Engineer: A phenylalanine lies amid the strands of this site, near a positively charged loop. The target is the medium/long-chain acyl-CoA thioesterase YigI from Desulfovibrionaceae: MPHEYLELVRQPHQTVNPLLAFLGIEVTEITTERAVLHLPIKPEFLQGADVVAGGILATLLDETMAHAVLGGTPTGTRTATIDMNISYLRPVGAEAIVICEARVIQRGKRIIFVEGTARVNEREVARSTASFLPV

The starting design is a 90-residue minibinder: SRVERHVEELRRQYLKFRARFRVARAAGDHEGQVWAGTLMLRVVYATEQSAGAAPAGSPDRRAYLALFDEIDADPSMDAMMDVLFERFIN

The predicted pose of the binder on its target:
């Protein structure tokens, strides 16, 4: 019952999350405390020297962490990111597939702590933490 | 330990900023509530970052998460978050 969005967002050509569709972010897994999304890099994501813009990785991390939060919340509940911190560890090049995993660190009464990692070929390229509000 | 001392410092900062928030709130000082509330939230974010930097399952992570649970249980968080986030307005 509470998971209609979560079922729809996993489908190819989904229309319930336009940002994921626009960027080509695909859902691999969403559970009550975890999410895995992946992003095949498009040429449009590259800035100089064939390196993916940090903002693309930030969007992927934020969406992955948000879905880890949503996996454990009732249907119809929205979430808002109120803080996100990112460490960029390695550049990401053309033709990469970025796999992003997020896990809820602590689901508080008022604030939810989440961590995320983005990997290419199993090597971390970025790591994040965030705080979320259910709204 | 270093982590225990850090947790105590974060707790002290939270309580200091909460006291300032309460004074501003009693005075009807909205700007003062925003400033003090922002500082309370910065303690929450510092706790988040410190927990995330500690290895999963470690005593260090647990110490920061215990502080987080203490802060999250504080009813003053409701009033502060209402001022800063206007929960019922998109």
């Amino acid at each position: 019952m509470p998971h209609e969005y979560l079922e729809l967002v996993r489908q190819p050509h989904q229309t319930v999350n336009p940002l994921l569709a626009f960027l080509g972010i695909e859902v691999t897994e969403i559970t009550t405390e975890r999410a895995v999304l992946h992003l095949p890099i498009k040429p449009e994501f590259l800035q100089g020297a064939d390196v993916v813009a940090g903002g693309i990785l930030a969007t992927l991390l934020d969406e992955t962490m948000a879905h880890a939060v949503l996996g454990g919340t009732p249907t119809g509940t929205r979430t808002a990111t109120i803080d996100m911190n990112i460490s960029y560890l390695r550049p990401v090049g053309a033709e990469a597939i970025v796999i992003c995993e997020a896990r809820v660190i602590q689901r508080g009464k008022r604030i939810i702590f989440v961590e995320g990692t983005a990997r290419v070929n199993e090597r971390e390229v970025a790591r994040s933490t965030a705080s979320f509000l259910p709204v | 330990s270093r982590v225990e001392r850090h947790v105590e410092e974060l707790r002290r900062q939270y309580l200091k900023f909460r006291a300032r928030f309460r004074v501003a709130r009693a005075a009807g000082d909205h700007e003062g509530q925003v400033w003090a509330g922002t500082l309370m939230l910065r303690v929450v974010y510092a706790t988040e970052q410190s927990a995330g930097a500690a290895p999963a399952g470690s005593p260090d992570r647990r110490a920061y998460l215990a502080l987080f649970d203490e802060i999250d249980a504080d009813p003053s968080m409701d009033a502060m978050m209402d001022v800063l986030f206007e929960r019922f307005i998109n």

Analyst: Every structure and binding outcome here comes from computation, not measurement. Each step mutates the binder's running best, initially that design.

Engineer: Take tyrosine in place of Asp72, which hydrogen-bonds to the backbone of the target's Lys109, Arg110 and Ile111. Does the binder become less sticky?

Analyst: Yes, far less sticky in the prediction. No reliable pose emerges; the ring may be too bulky beside that loop.

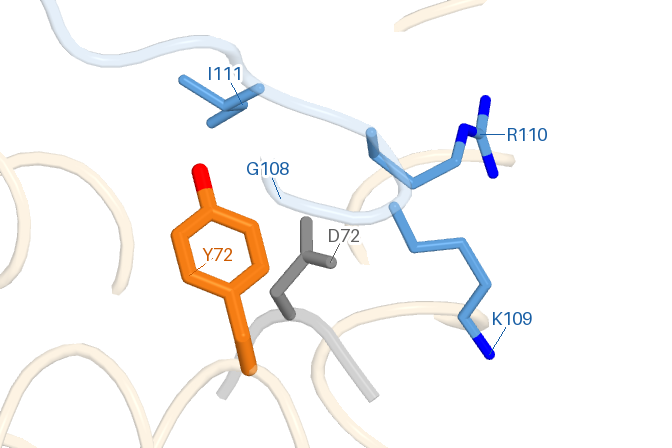
Tyrosine in place of Asp72 near target Gly108, Lys109, Arg110 and Ile111, with the old side chain gray, the new orange and target residues blue. Only one of the repeated predictions is pictured each time, with dashes for its possible hydrogen bonds; the text goes by what most predictions agree on, which may be fewer bonds.

Engineer: Phe68 rests against the target's Gln106, Gly108, Ile111 and Phe113. Does asparagine in its place retain, exceed or fall short of the running best's binding?

Analyst: It is predicted to fall far short, with no dependable placement. This largely nonpolar patch probably needs a large hydrophobic partner.

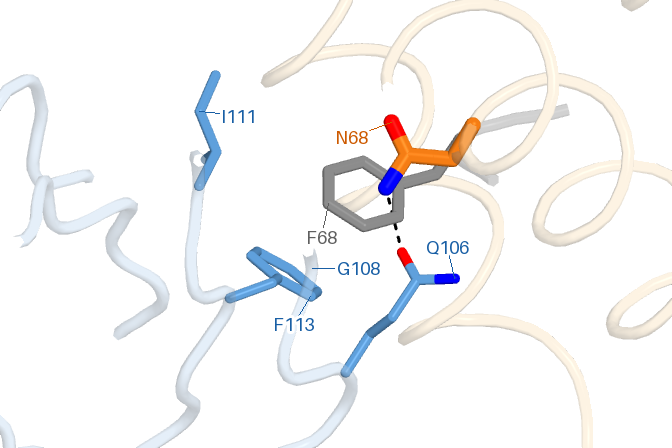
Asparagine in place of Phe68, with target Gln106, Gly108, Ile111 and Phe113.

Engineer: Is proline in place of Ala54, a loop residue without lasting target contact, likely to make the binder stickier?

Analyst: No, it is expected to be far less sticky, and the pose is uncertain. Contacts don't explain this, though proline might distort the binder's loop.

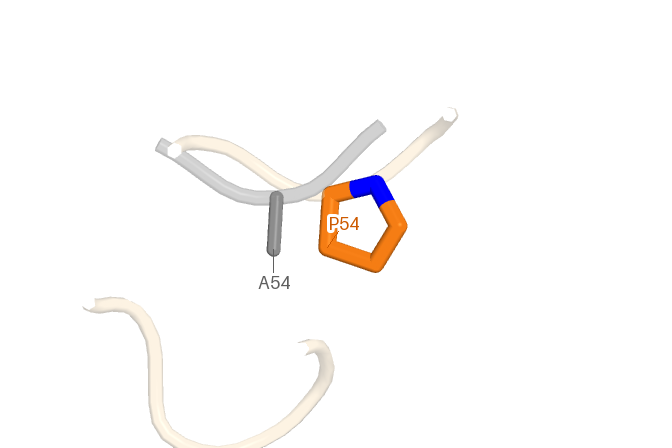
Proline in place of Ala54, with no target residue near enough to draw.

Engineer: With serine in place of Asp72, which bonds to the target loop's backbone, does stickiness drop?

Analyst: No, predicted binding improves, making this the running best. Serine only grazes the target's Gly108 and Lys109. Other contacts shift: the binder's Met77 reaches target Ile111, while its Val44 leaves target Phe113. None of this clearly explains the gain.

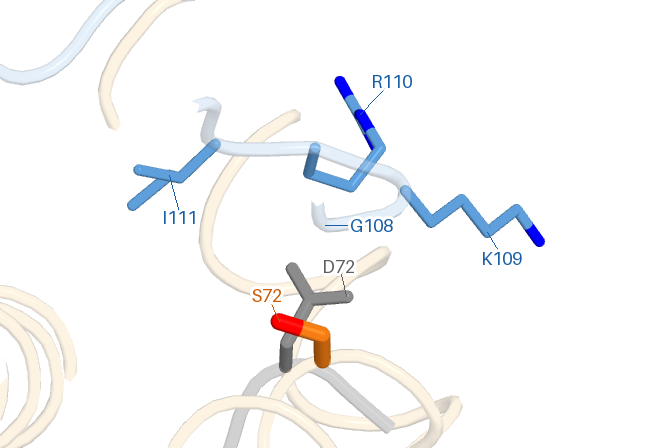
Serine in place of Asp72, with target Gly108, Lys109, Arg110 and Ile111.

Engineer: Arg61 forms a salt bridge with the target's Glu115. How does glycine in its place compare with the running best?

Analyst: Computed binding falls far short, without a trustworthy pose. Losing the long, charged side chain may contribute, and glycine could also loosen the helix.

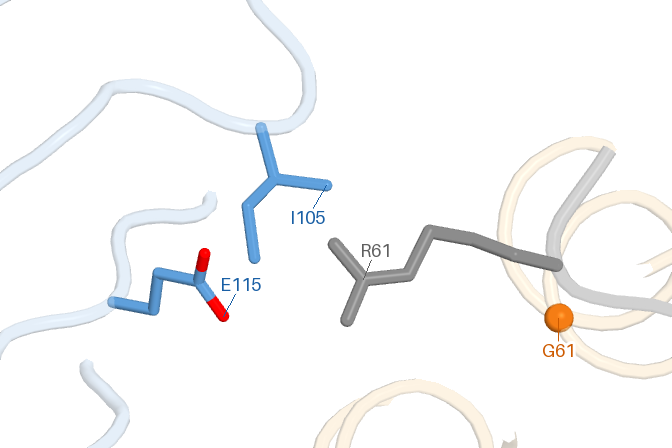
Glycine in place of Arg61, with target Ile105 and Glu115.

Engineer: Is alanine in place of Phe88, which lies against the target's Ala80 and Leu133, likely to add stickiness?

Analyst: No, modelled binding is far weaker. Alanine makes no lasting contact, and the binder's Tyr45 leaves target Ser131. A methyl group is probably too short to reach that hydrophobic surface.

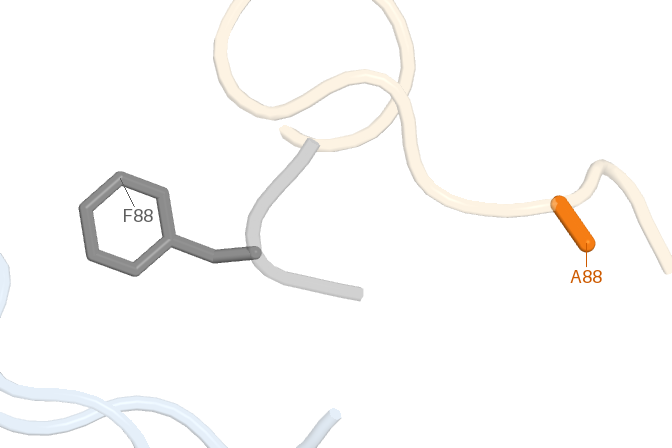
Alanine in place of Phe88, with the old binder laid onto the new pose and no target residue near enough to draw.

Engineer: Asp78 makes a salt bridge to target Lys109 and touches target Arg110. With histidine in its place, is the binder less sticky?

Analyst: Yes, less sticky by prediction. Histidine still touches both but loses the salt bridge, suggesting that negative charge suits this spot.

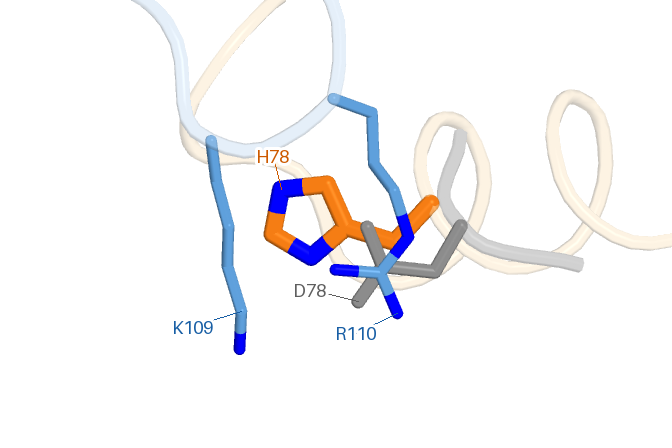
Histidine in place of Asp78, with target Lys109 and Arg110.

Engineer: This step puts methionine in place of Phe85, which contacts target Ile82 and Leu133, and glutamate in place of Ile89, which brushes target Arg110 and Leu133. Is binding retained?

Analyst: It is predicted to fall far short, with no settled pose. Reduced hydrophobic cover of target Leu133 is plausible, but neither mutation can be blamed alone.

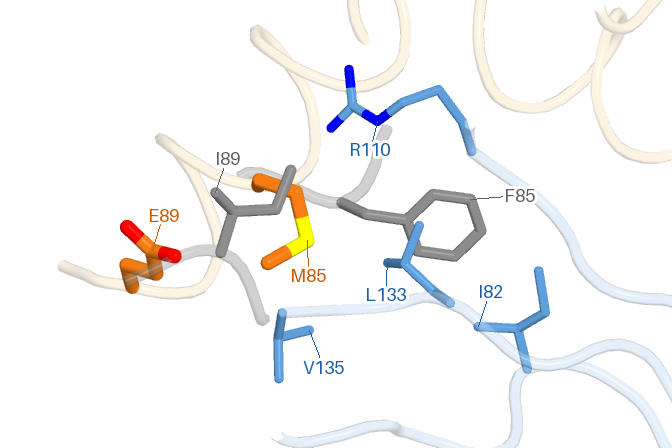
Methionine in place of Phe85 and glutamate in place of Ile89, with target Ile82, Arg110, Leu133 and Val135.

Engineer: Gln49 skims the target's Asn85, Phe113 and Thr129. Is asparagine in its place likely to be stickier?

Analyst: No, expected binding is about unchanged, so the running best stays. The shorter amide keeps the same faint contacts, which probably contribute little.

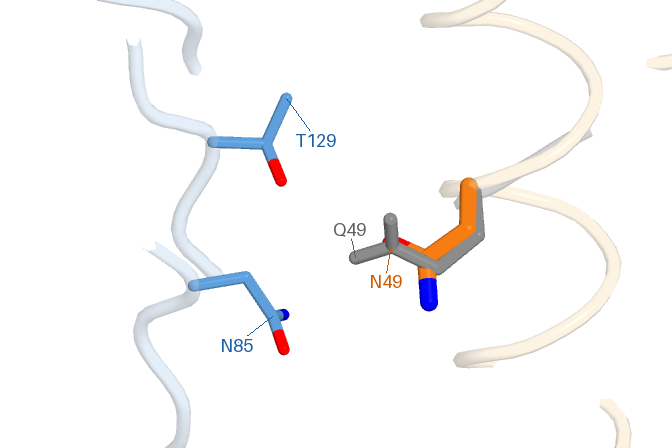
Asparagine in place of Gln49, with target Asn85 and Thr129.

Engineer: With arginine in place of that lightly engaged Gln49, does the binder lose stickiness?

Analyst: No, it is predicted to be stickier and becomes the running best, keeping Ser72. Arginine lightly touches the target's Asp83 and Asn85. Attraction to that aspartate may help, although no salt bridge appears.

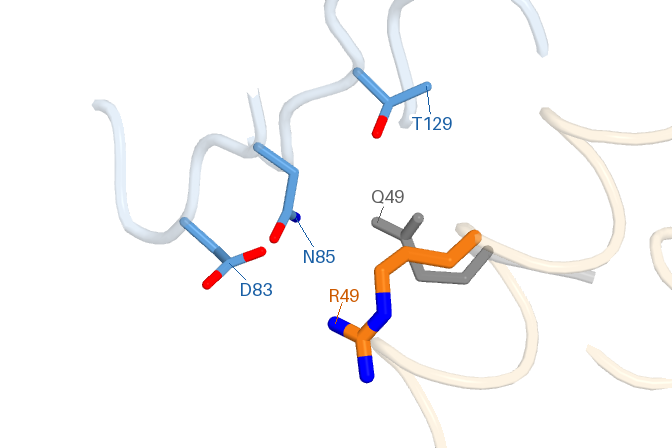
Arginine in place of Gln49, with target Asp83, Asn85 and Thr129.

Engineer: Does tryptophan in place of Phe85, against target Ile82 and Leu133, match, exceed or trail the running best?

Analyst: It trails in computed binding. Tryptophan touches the same pair, so the contacts give no clear reason; its larger ring may fit less comfortably.

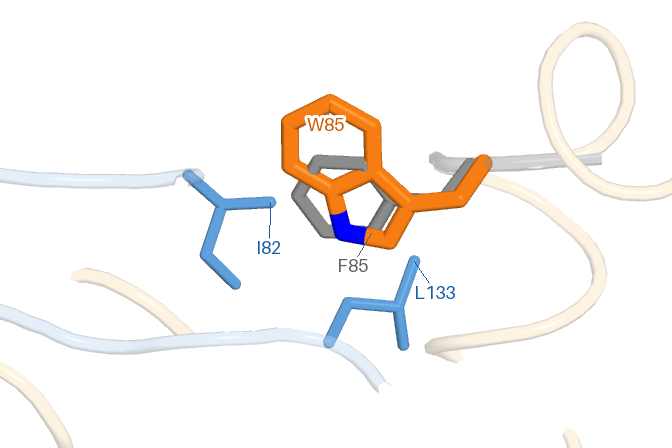
Tryptophan in place of Phe85, with target Ile82 and Leu133.

Engineer: Tyr45 hydrogen-bonds to the backbone of target Ile82 and leans on target Asp83 and Ser131. Is leucine in its place likely to increase stickiness?

Analyst: No, the prediction is about level, and tyrosine stays. Leucine touches target Asp83 without the hydrogen bond, suggesting that bond is dispensable.

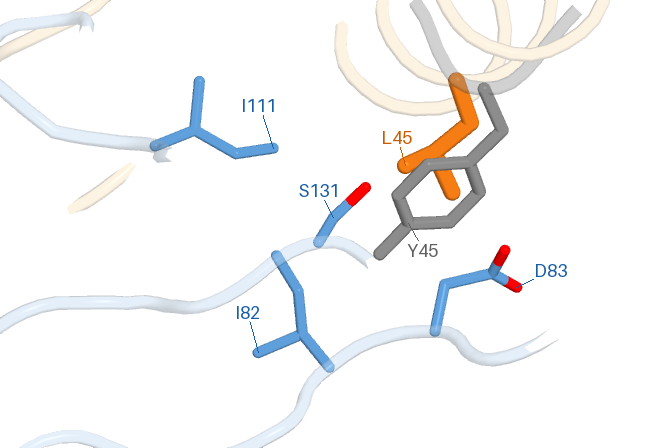
Leucine in place of Tyr45, with target Ile82, Asp83, Ile111 and Ser131.

Engineer: Glu48 lies against target Phe113 and hydrogen-bonds to target Ser131. Does tryptophan in its place make the binder less sticky?

Analyst: Yes, far less, as modelled, and no convincing pose remains. The bulky ring probably cannot reproduce glutamate's polar fit against the strands.

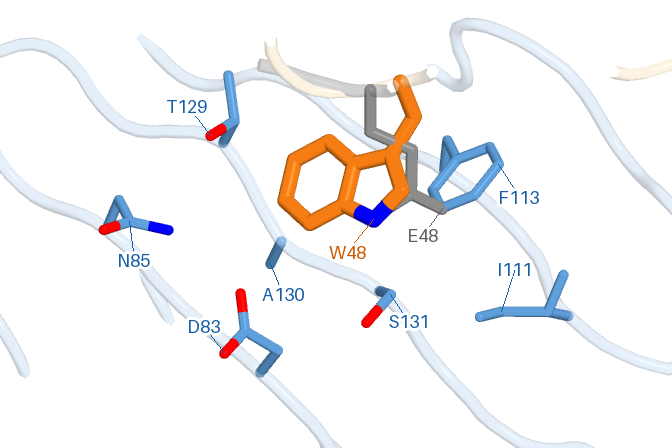
Tryptophan in place of Glu48, with target Asp83, Asn85, Ile111, Phe113, Thr129, Ala130 and Ser131.

Engineer: Consider lysine in place of Tyr45, which contacts target Ile82, Asp83 and Ser131, plus tyrosine in place of Asp78, which pairs with target Lys109. How does binding compare?

Analyst: It falls far short in the prediction, leaving the pose unresolved. Removing the acid may hurt, as it seems to with histidine, but the mutations' effects can't be separated.

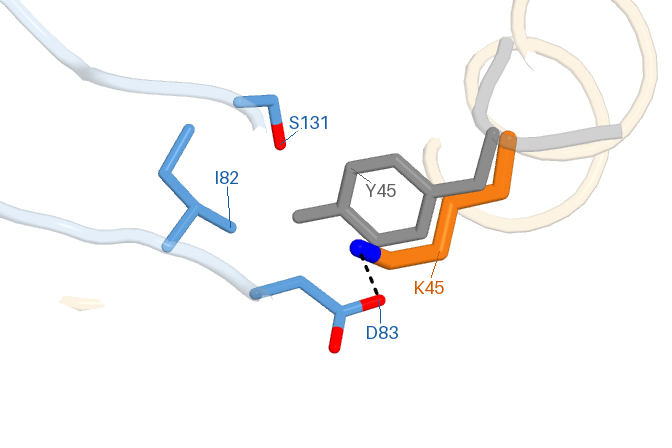
Lysine in place of Tyr45, with target Ile82, Asp83 and Ser131.

Engineer: Is glutamate in place of the binder's Asp82, now salt-bridged to target Arg110, likely to be stickier?

Analyst: No, predicted binding is similar, so aspartate stays. That bridge disappears, as does the one from binder Arg61 to target Glu115. Neither seems indispensable, though new contacts, including binder Val44 with target Ile111, may compensate.

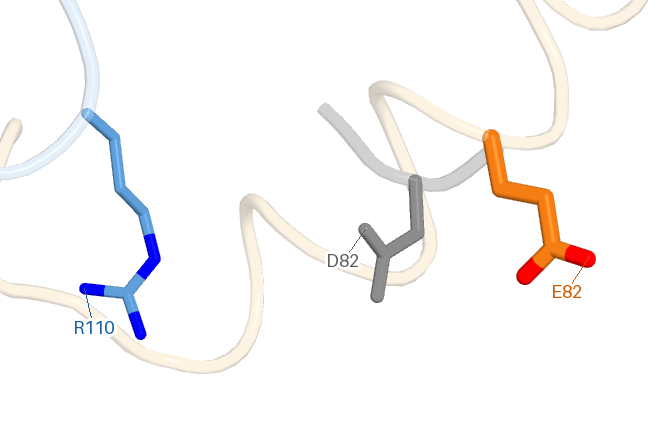
Glutamate in place of Asp82, with target Arg110.

Engineer: Take isoleucine in place of Ala51, which grazes target Phe113, with phenylalanine in place of Arg61, the partner of target Glu115. Does stickiness decline?

Analyst: Yes, sharply in the prediction, with no credible pose. Crowding or lost charge could be responsible; neither mutation is isolated.

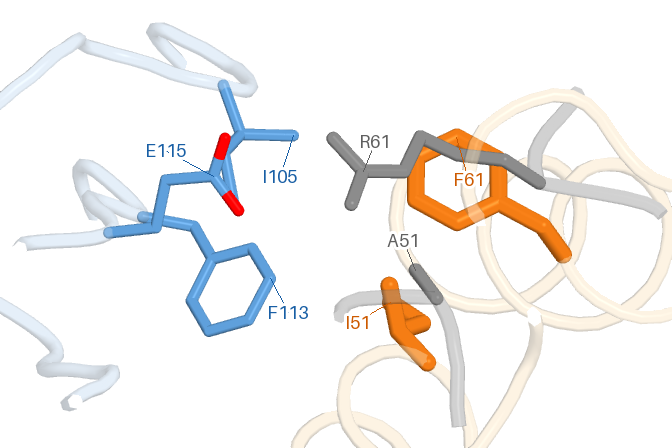
Phenylalanine in place of Arg61 and isoleucine in place of Ala51, with target Ile105, Phe113 and Glu115.

Engineer: Now take aspartate in place of Ser72, which brushes target Gly108 and Lys109, and histidine in place of Met77, which touches target Ile111. Does this retain, exceed or fall short of the running best's binding?

Analyst: It is predicted to exceed it by far, and both mutations are kept. Asp72 hydrogen-bonds to the backbone of target Lys109, and His77 lies against target Arg110. The binder's Val44 and Tyr45 regain their packing against target Phe113 and Ile82, respectively. The pair may seat the binder better on the loop, but neither earns the credit alone.

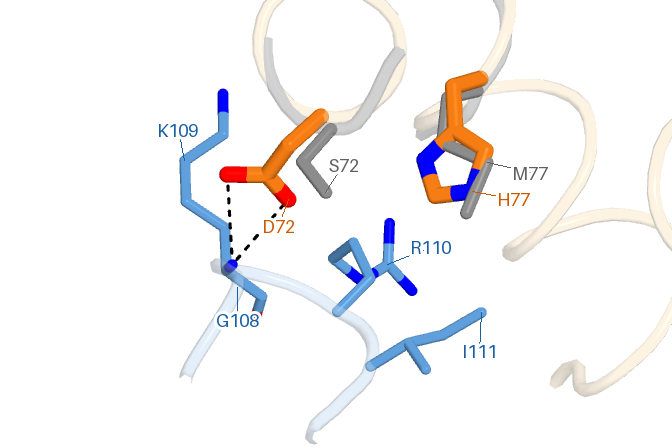
Aspartate in place of Ser72 and histidine in place of Met77, with target Gly108, Lys109, Arg110 and Ile111.

Engineer: Which design is best overall?

Analyst: That one: SRVERHVEELRRQYLKFRARFRVARAAGDHEGQVWAGTLMLRVVYATERSAGAAPAGSPDRRAYLALFDEIDADPSHDAMMDVLFERFIN

It differs from the start by arginine in place of Gln49 and histidine in place of Met77, with Asp72 restored. Its predicted binding is far better than the start's, and its interface is modelled with confidence.

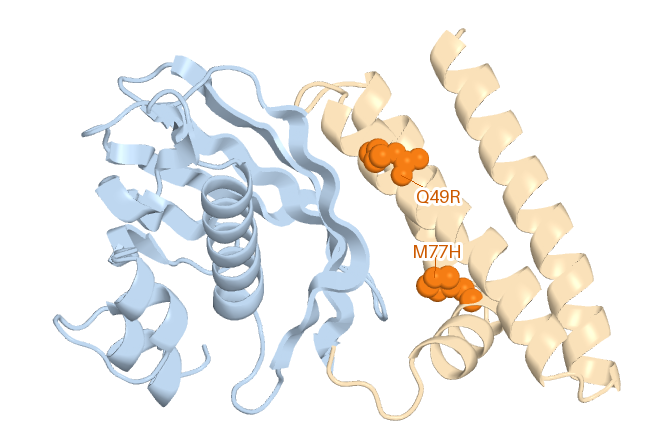
The whole final complex, target pale blue and binder pale orange, with side chains that differ from the start as orange spheres.

Engineer: What does this target want from a binder?

Analyst: The predictions favor phenylalanines over its hydrophobic patches: binder Phe68 on target Ile111 and Phe113, and binder Phe85 and Phe88 around target Leu133. Along the strands, they favor binder Glu48 hydrogen-bonding to target Asn85, Thr129 and Ser131, with arginines at binder positions 49 and 61. At the target's basic loop, they favor an acid at binder position 78 and the combination of Asp72 with His77.

Binder position 45 tolerates leucine, and 82 tolerates glutamate. The predictions argue against bulky rings at binder positions 48 and 72, tryptophan at 85, small replacements at 68 and 88, proline at 54 and glycine at 61.